# Fitting a nanobody to ALG13

Let's begin with the surface our binder covers: a short strand, the loops around it and the neighbouring helices, where tyrosines and threonines lie among acidic glutamates. It belongs to ALG13, a UDP-N-acetylglucosamine transferase subunit, here from Hymenoptera. Nothing that follows is measured; every structure and outcome is computed.

Our target: MTLIKKKIFVTVGTTKFDELIKTVLSSEVLEILSSKGYNEIILQIGKTLFIPNCTPRYGFVNIEYFNLNANITKYIENTDLIISHAGAGSILDASENKKDLIVVANQSLMDNHQLELAEELYKNKHLYYCTCETLLNTIQTMNFAELKPFVNYKSKHIAKLIDKIMGFSF

Our starting nanobody: EVQLVESGGGLVQPGRSLTLSCAASGFKIFLYPMGWYRQAPGKQRELVAAIFQFNTTYADSVKGRFTISRDNAKNSIYLQMNSLRPEDTALYYCARIFLRRRESTAVWGQGTQVTVSS

Predicted structure:
């Protein structure tokens, strides 16, 4: 029998979103995540001078961080829940790997096209979308069994949003 | 600037229906818990219905009669009130709330009066 303990990957990409990192690592959020069976968390904290407290606590036996990594796909593949800023690359990577996904908007820095992608995927029940203020409430009430997996792109509207974002990115 | 504007209140007979609307500006309503509260004369404000993400909550006194809904494109929430009773008479408020401390950081509308009288 394998002990079913789950892992979390938190990512802000290459941006600075210290509020998300601090919110995820709060006692209330760690306690509720632990009660749902998560006990390991790895955080990509981006370009910041903030150093998170990684002392094991609140049911988490492993808390790690890194700033930047050219290859985050292994972290996405090796975790069960992704908590991500509203970056299109992170959203698409998690969705293509069929991972449980919470997207957290950064209200102080918003790109209209990336917000449109998150909103559309949320509207189609592929992910949860919230703010740092509502992350705890989201975790308390989330049920990923009720969401639809994003296995293949079947919506022409979503496909057009991705094309628009990729066009601006290149 | 965050604003909530309620509409749709009025005088109706018992047993009839009424739809309240709340238009929000300055924020995206789907990112926040939103709710309807009511306050009858001489009583404390009470939660009637709330919506957050894919979940809704109702006060026991209105379950089966009232339905909260949200239209993200119009950035609005609604309260469909069916089978109205005289005890539903109150000033109805739209609110943006936090689930843990509903009133400490809430944003409120001005309210719309609903009067149920024969």
């Amino acid at each position: 029998m394998t002990l079913i303990k789950k892992k979390i990957f938190v990512t802000v990409g290459t941006t600075k979103f210290d509020e998300l990192i601090k919110t995820v690592l709060s006692s209330e959020v760690l306690e509720i995540l632990s009660s749902k069976g998560y006990n390991e968390i790895i955080l990509q904290i981006g370009k910041t001078l903030f150093i998170p407290n990684c002392t094991p606590r609140y049911g988490f036996v492993n808390i790690e961080y890194f700033n930047l990594n050219a290859n985050i796909t292994k972290y996405i593949e090796n975790t069960d829940l992704i908590i991500s800023h509203a970056g299109a690359g992170s959203i698409l990577d998690a969705s293509e790997n069929k991972k449980d996904l919470i997207v957290v908007a950064n209200q102080s820095l918003m790109d209209n096209h990336q917000l449109e992608l998150a909103e559309e995927l949320y509207k189609n029940k592929h992910l949860y979308y919230c703010t740092c203020e509502t992350l705890l409430n989201t975790i308390q009430t989330m049920n990923f069994a009720e969401l639809k997996p994003f296995v293949n792109y079947k919506s022409k509207h979503i496909a057009k949003l991705i094309d628009k974002i990729m066009g601006f990115s290149f | 600037e965050v604003q909530l504007v309620e509409s749709g209140g009025g005088l109706v007979q018992p047993g009839r229906s009424l739809t309240l609307s709340c238009a929000a500006s300055g924020f995206k309503i789907f990112l926040y818990p939103m709710g309807w509260y009511r306050q009858a004369p001489g009583k404390q404000r009470e939660l009637v219905a709330a919506i957050f993400q894919f979940n809704t909550t109702y006060a026991d006194s209105v379950k089966g009669r009232f339905t909260i809904s949200r239209d993200n494109a119009k950035n609005s929430i609604y309260l469909q009130m069916n089978s109205l009773r005289p005890e539903d008479t109150a000033l109805y408020y739209c609110a943006r709330i936090f689930l843990r401390r509903r009133e400490s950081t809430a944003v409120w509308g001005q309210g719309t009066q609903v009067t149920v009288s024969s």

Numbering runs sequentially along each chain, without an antibody scheme. Each round mutates the best design so far, which we call the parent.

## Round 1: Position 98

We change F to L at position 98, in the binder's CDR3 loop, and this is predicted to give a better binder than the start. Both side chains rest against target E133, and binder Y32 now joins them there. Perhaps the smaller leucine lets that tyrosine settle closer. We keep L98.

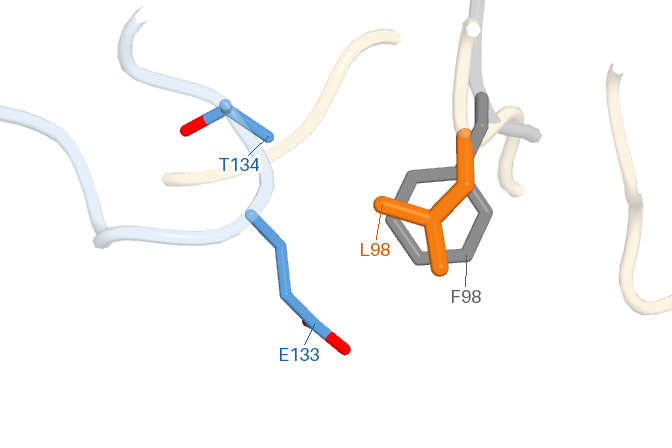
F to L at position 98 beside target E133 and T134, with the old side chain gray, the new one orange and target residues blue. The close-ups each come from a single predicted structure, whose polar contacts are dashed; the text counts only contacts that most of the models share.

## Round 2: Position 55

Against the parent, N to K at position 55, in CDR2, likely ties on binding. The asparagine only grazes target T141, while lysine lies against it and forms a salt bridge with target E146. An exposed charge pair may earn little more than it costs in displaced water. The parent stays.

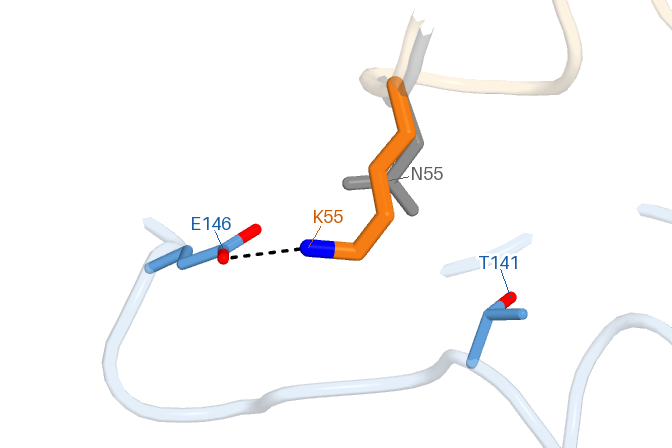
N to K at position 55, with target T141 and E146.

## Round 3: Position 30

In CDR1, F to I at position 30 makes the binder less sticky, according to the prediction. Isoleucine still meets target Y122 and Y129 but loses the ring's contact with E119. That shorter reach plausibly explains the loss in this parent, and F30 stays.

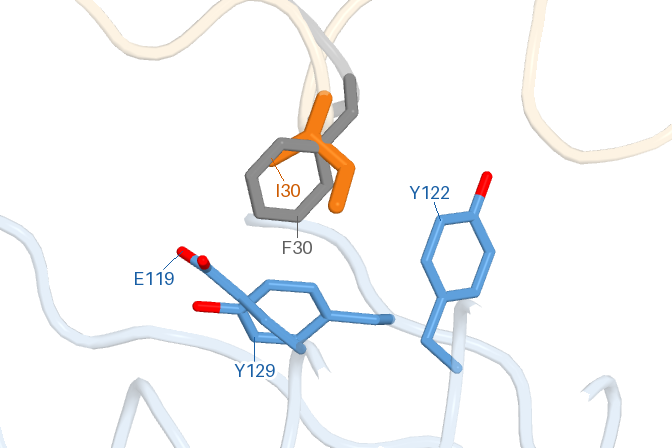
F to I at position 30, with target E119, Y122 and Y129.

## Round 4: Positions 31, 55 and 99

Now we take one mutation per loop: L to F at position 31, N to K at position 55 and L to R at position 99. Together they are predicted to improve on the parent.

Binder F31 keeps the packing against target Y129, C130 and T131 and the backbone hydrogen bond to T134, and also reaches A105. Binder K55 again pairs with target E146, while R99 only skims the surface and L98 eases away from target E133. Since K55 alone ties, the larger ring is a tempting explanation, but we cannot separate the three. All go forward.

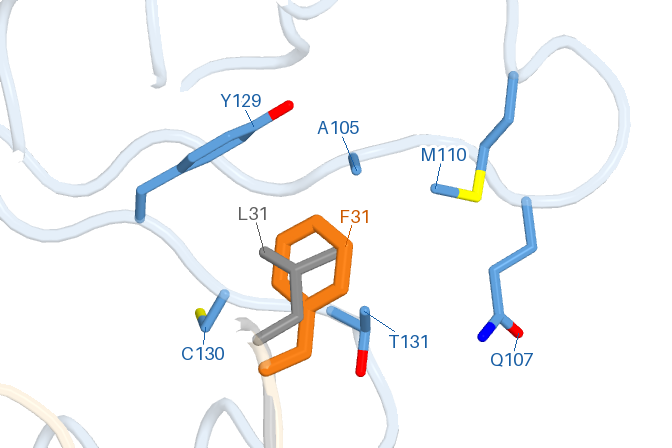
L to F at position 31, with target A105, Y129, C130 and T131.

## Round 5: Position 52

F to H at position 52, in CDR2, likely loses heavily to the parent on binding. Phenylalanine covers target N137 and T138; histidine holds only N137. Binder Q53 gains hydrogen bonds but stops packing against target T138, and binder K55 loses its salt bridge. A smaller, more polar ring seems to support this loop poorly. We keep F52.

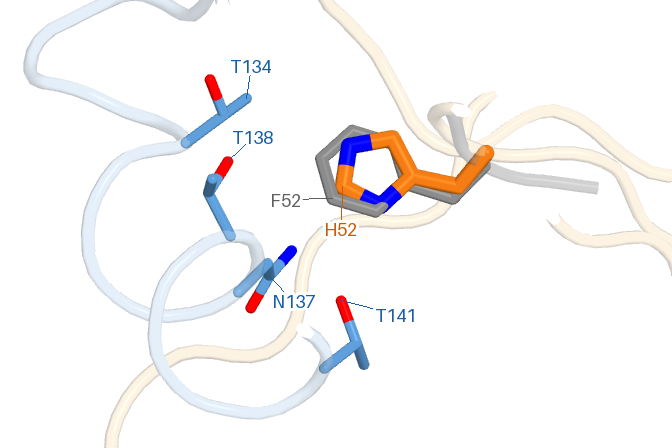
F to H at position 52, with target N137, T138 and T141.

## Round 6: Positions 30, 31 and 98

We combine F to I at position 30, F to L at position 31 and L to Y at position 98, and the modelled binder is far less sticky. The two smaller CDR1 residues give up target E119 and A105, while the tyrosine settles against target E133 and T134. Thinner CDR1 packing may be responsible, as may the return of a ring at 98. None is kept.

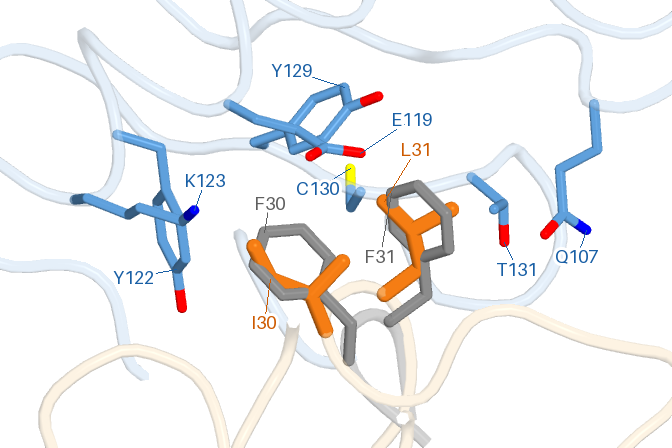
F to L at position 31 and F to I at position 30, with target E119, Y122, Y129 and T131.

## Round 7: Positions 32, 99 and 101

Y to K at position 32, R to Y at position 99 and R to T at position 101 are predicted to leave a far poorer binder. In the parent, CDR1's Y32 hydrogen-bonds to target E133 and lies against T134, while CDR3's R101 bonds to target S27 and pairs with target E31. The variant cannot be placed reliably, so we can only suspect that removing these side chains matters. The parent stands.

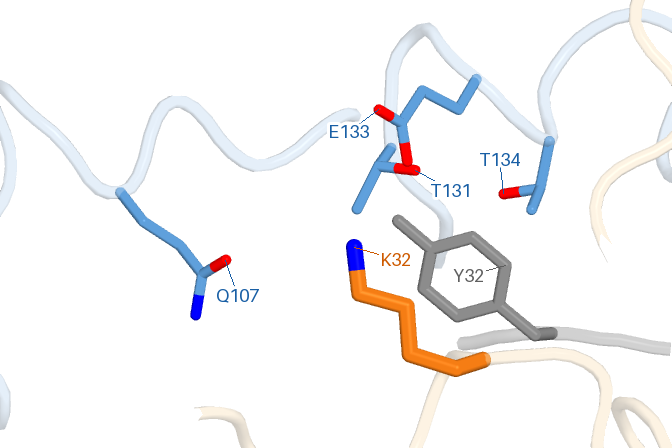
Y to K at position 32, with target Q107, T131, E133 and T134.

## Round 8: Position 52

F to Y at position 52 likely loses on binding by a wide margin. Tyrosine keeps target N137 and trades packing against T138 for a hydrogen bond, while binder K55 slips off target T141. Taken with histidine, this suggests that the spot prefers a wholly nonpolar ring, even among polar target residues. F52 remains.

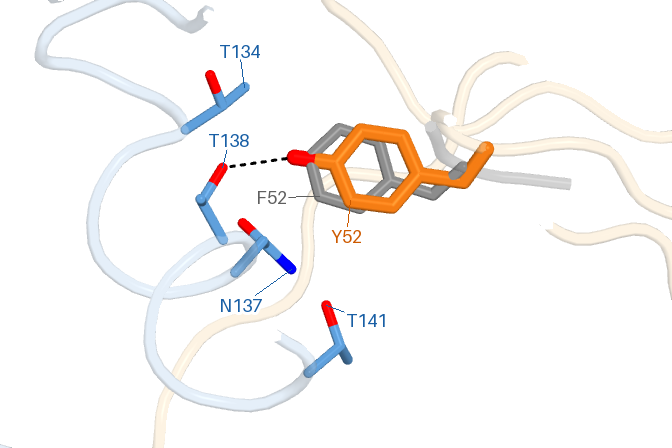
F to Y at position 52, with target N137, T138 and T141.

## Round 9: Positions 32, 55 and 100

Next come Y to K at position 32, K to Q at position 55 and R to H at position 100, which render the binder much less sticky in the computation. The parent uses these residues to hold target E133's side chain, E146 and E133's backbone, respectively. No dependable bound structure emerges to tell us which change matters. We drop all three.

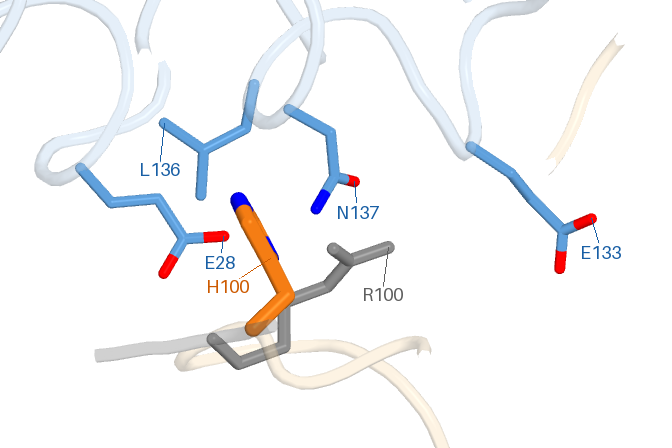
R to H at position 100, laid onto the parent's pose, with target E28, E133, L136 and N137.

## Round 10: Positions 32, 100 and 101

With Y to Q at position 32, R to H at position 100 and R to F at position 101, the prediction is a much poorer binder. Its placement is uncertain, but we have removed the tyrosine on target E133 and two positive charges beside an acidic patch. Every variant lacking Y32 fares badly, though always with other mutations aboard. The parent is unchanged.

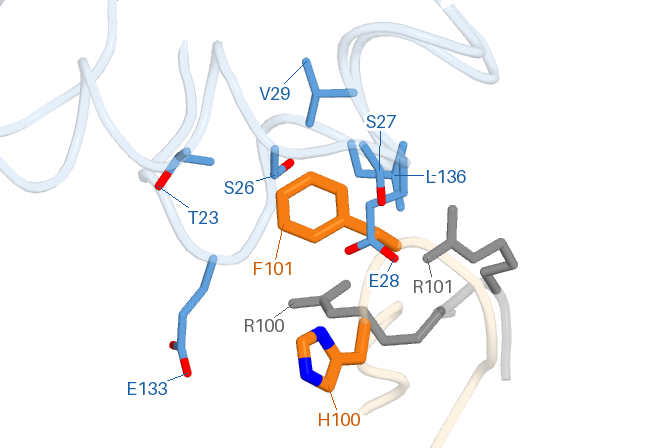
R to F at position 101 and R to H at position 100, laid onto the parent's pose, with target S27, E28 and E133.

## Round 11: Positions 53, 98 and 100

Q to N at position 53, L to Q at position 98 and R to N at position 100 likely lose badly on binding. The parent's Q53, in CDR2, nestles against target Y122 and Y128 and hydrogen-bonds to T138. Asparagine is one carbon shorter and might not span that gap, but with three changes and no trustworthy structure, this is conjecture. We keep the parent.

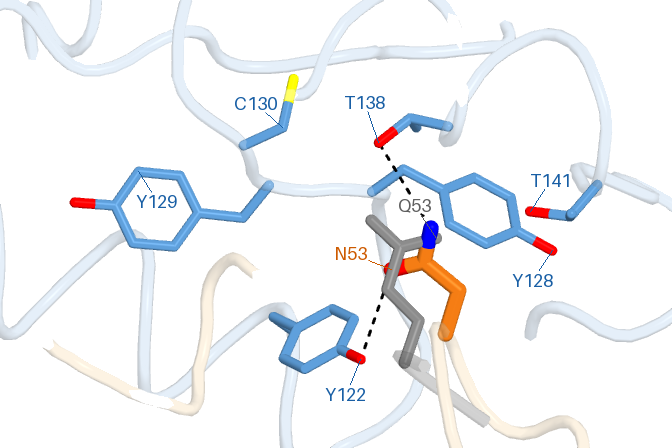
Q to N at position 53, with target Y122, Y128 and T138.

## Round 12: Position 31

F to D at position 31 leaves the modelled binder far less sticky. Where the ring covers target A105 and Y129 through T131, aspartate merely brushes Y129 and T134, and the backbone hydrogen bond disappears. A new salt bridge from binder K28 to target E119 does not make up for it. This patch appears to need hydrophobic bulk, so F31 stays.

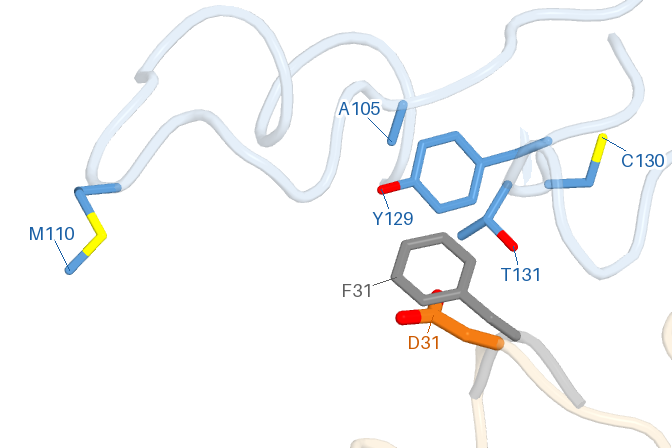
F to D at position 31, with target A105, Y129, C130 and T131.

## Round 13: Positions 28, 30 and 33

Within CDR1, K to R at position 28, F to I at position 30 and P to I at position 33 are predicted to yield a better binder. The parent's K28 has no steady partner, whereas R28 forms a salt bridge with target E119. Binder I30 touches E119 this time, as well as target Y122 and Y129, and I33 takes over proline's contact with target N137.

Elsewhere, binder F52 gains target T141 as K55 stops packing there, and binder R99 gains a backbone hydrogen bond to target N137 as R100 loses its bond to E133. Notice that I30 alone loses in round 3. Its new neighbours may reposition the loop, or simply outweigh its cost. All three go forward.

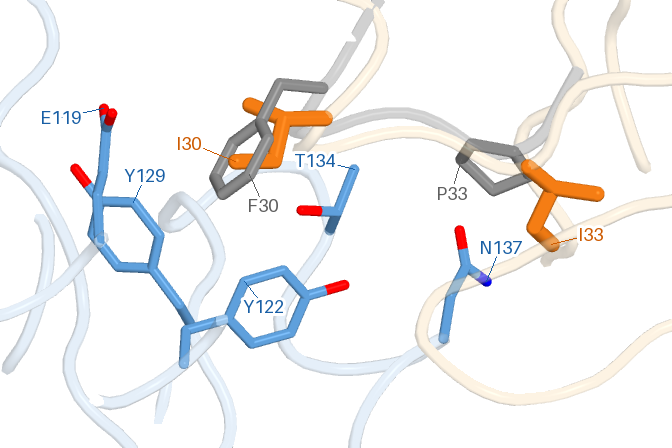
F to I at position 30 and P to I at position 33, with target E119, Y122, Y129 and N137.

## Round 14: Position 53

Against this new parent, Q to I at position 53 likely suffers a large loss in binding. Glutamine both lies against target Y122 and Y128 and hydrogen-bonds to T138. Branched, nonpolar isoleucine cannot supply that bond, a plausible cause, although the variant has no reliable placement. We retain Q53.

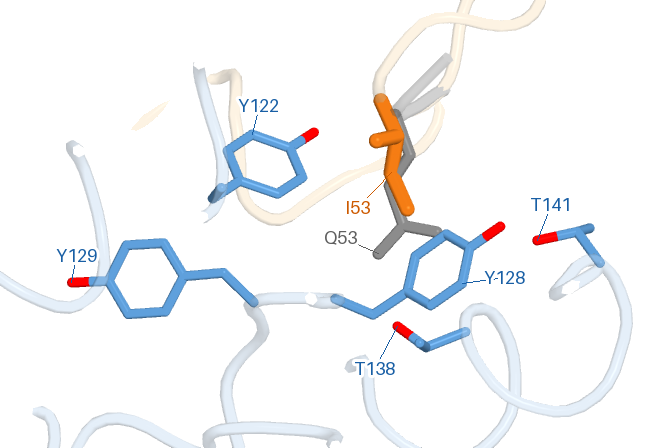
Q to I at position 53, laid onto the parent's pose, with target Y122, Y128 and T138.

## Round 15: Positions 28, 98 and 100

R to K at position 28, L to G at position 98 and R to Y at position 100 are expected to make the binder far less sticky. In the parent, R28 and R100 form salt bridges with target E119 and E28, and L98 leans on target E133. Disturbing all three may be too much, but the new contacts are unresolved. The parent stays.

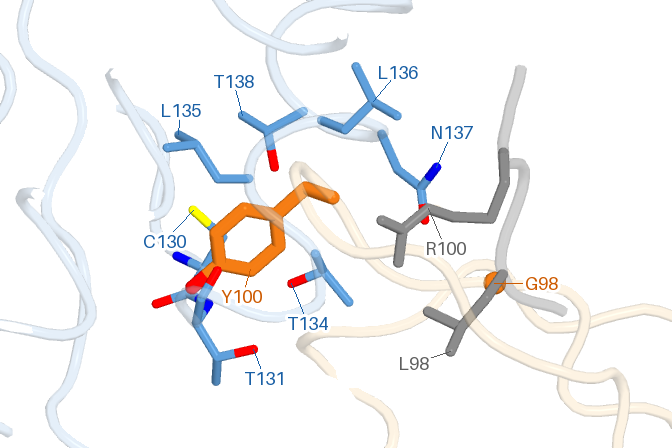
R to Y at position 100 and L to G at position 98, laid onto the parent's pose, with target T134, L136 and N137.

## Round 16: Positions 52, 55 and 98

F to S at position 52, K to R at position 55 and L to H at position 98 are predicted to give a far poorer binder. Serine can hardly replace a ring spanning target N137, T138 and T141, which fits the earlier losses at 52. Without a credible bound structure, though, we cannot clear the other two mutations. None is carried forward.

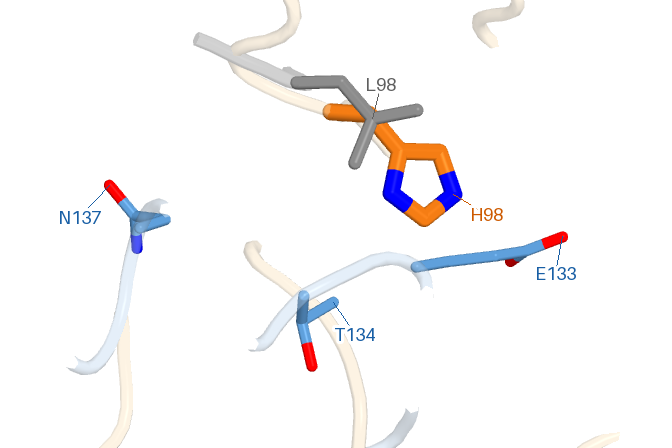
L to H at position 98, with target E133, T134 and N137.

## What this target wants

Our best design comes from round 13 and is predicted to bind far better than the start, with a confidently modelled interface. Its new residues are R28, I30, F31, I33, K55, L98 and R99.

Its sequence: EVQLVESGGGLVQPGRSLTLSCAASGFRIIFYIMGWYRQAPGKQRELVAAIFQFKTTYADSVKGRFTISRDNAKNSIYLQMNSLRPEDTALYYCARILRRRRESTAVWGQGTQVTVSS

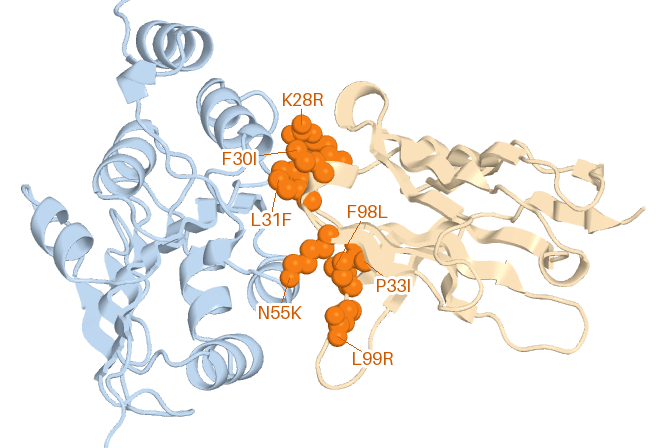
The final complex, with the target pale blue, the binder pale orange and side chains that differ from the start as orange spheres.

So what do the predictions favor? The clearest evidence, from single mutations, points to three binder positions: a large hydrophobic side chain at 31, over target Y129 through T131; phenylalanine at 52, over target N137 and T138; and glutamine at 53, linking target Y122 and Y128 to T138. At 98, leucine is favored over phenylalanine. Position 30 seems to want a hydrophobic residue that reaches target E119.

Around that centre, the favored design keeps Y32 on target E133 and sets R28, R100 and R101 against target E119, E28 and E31, though these positions are only tested in combinations. Binder F54 packs against target Y122, K125, Y128 and L147, but is never varied.

The predictions argue against a small acidic residue at 31, polar rings at 52, isoleucine at 53, and combinations that strip away Y32 or the CDR3 arginines. They also warn us that an added hydrogen bond or salt bridge need not help, especially when packing is given up for it.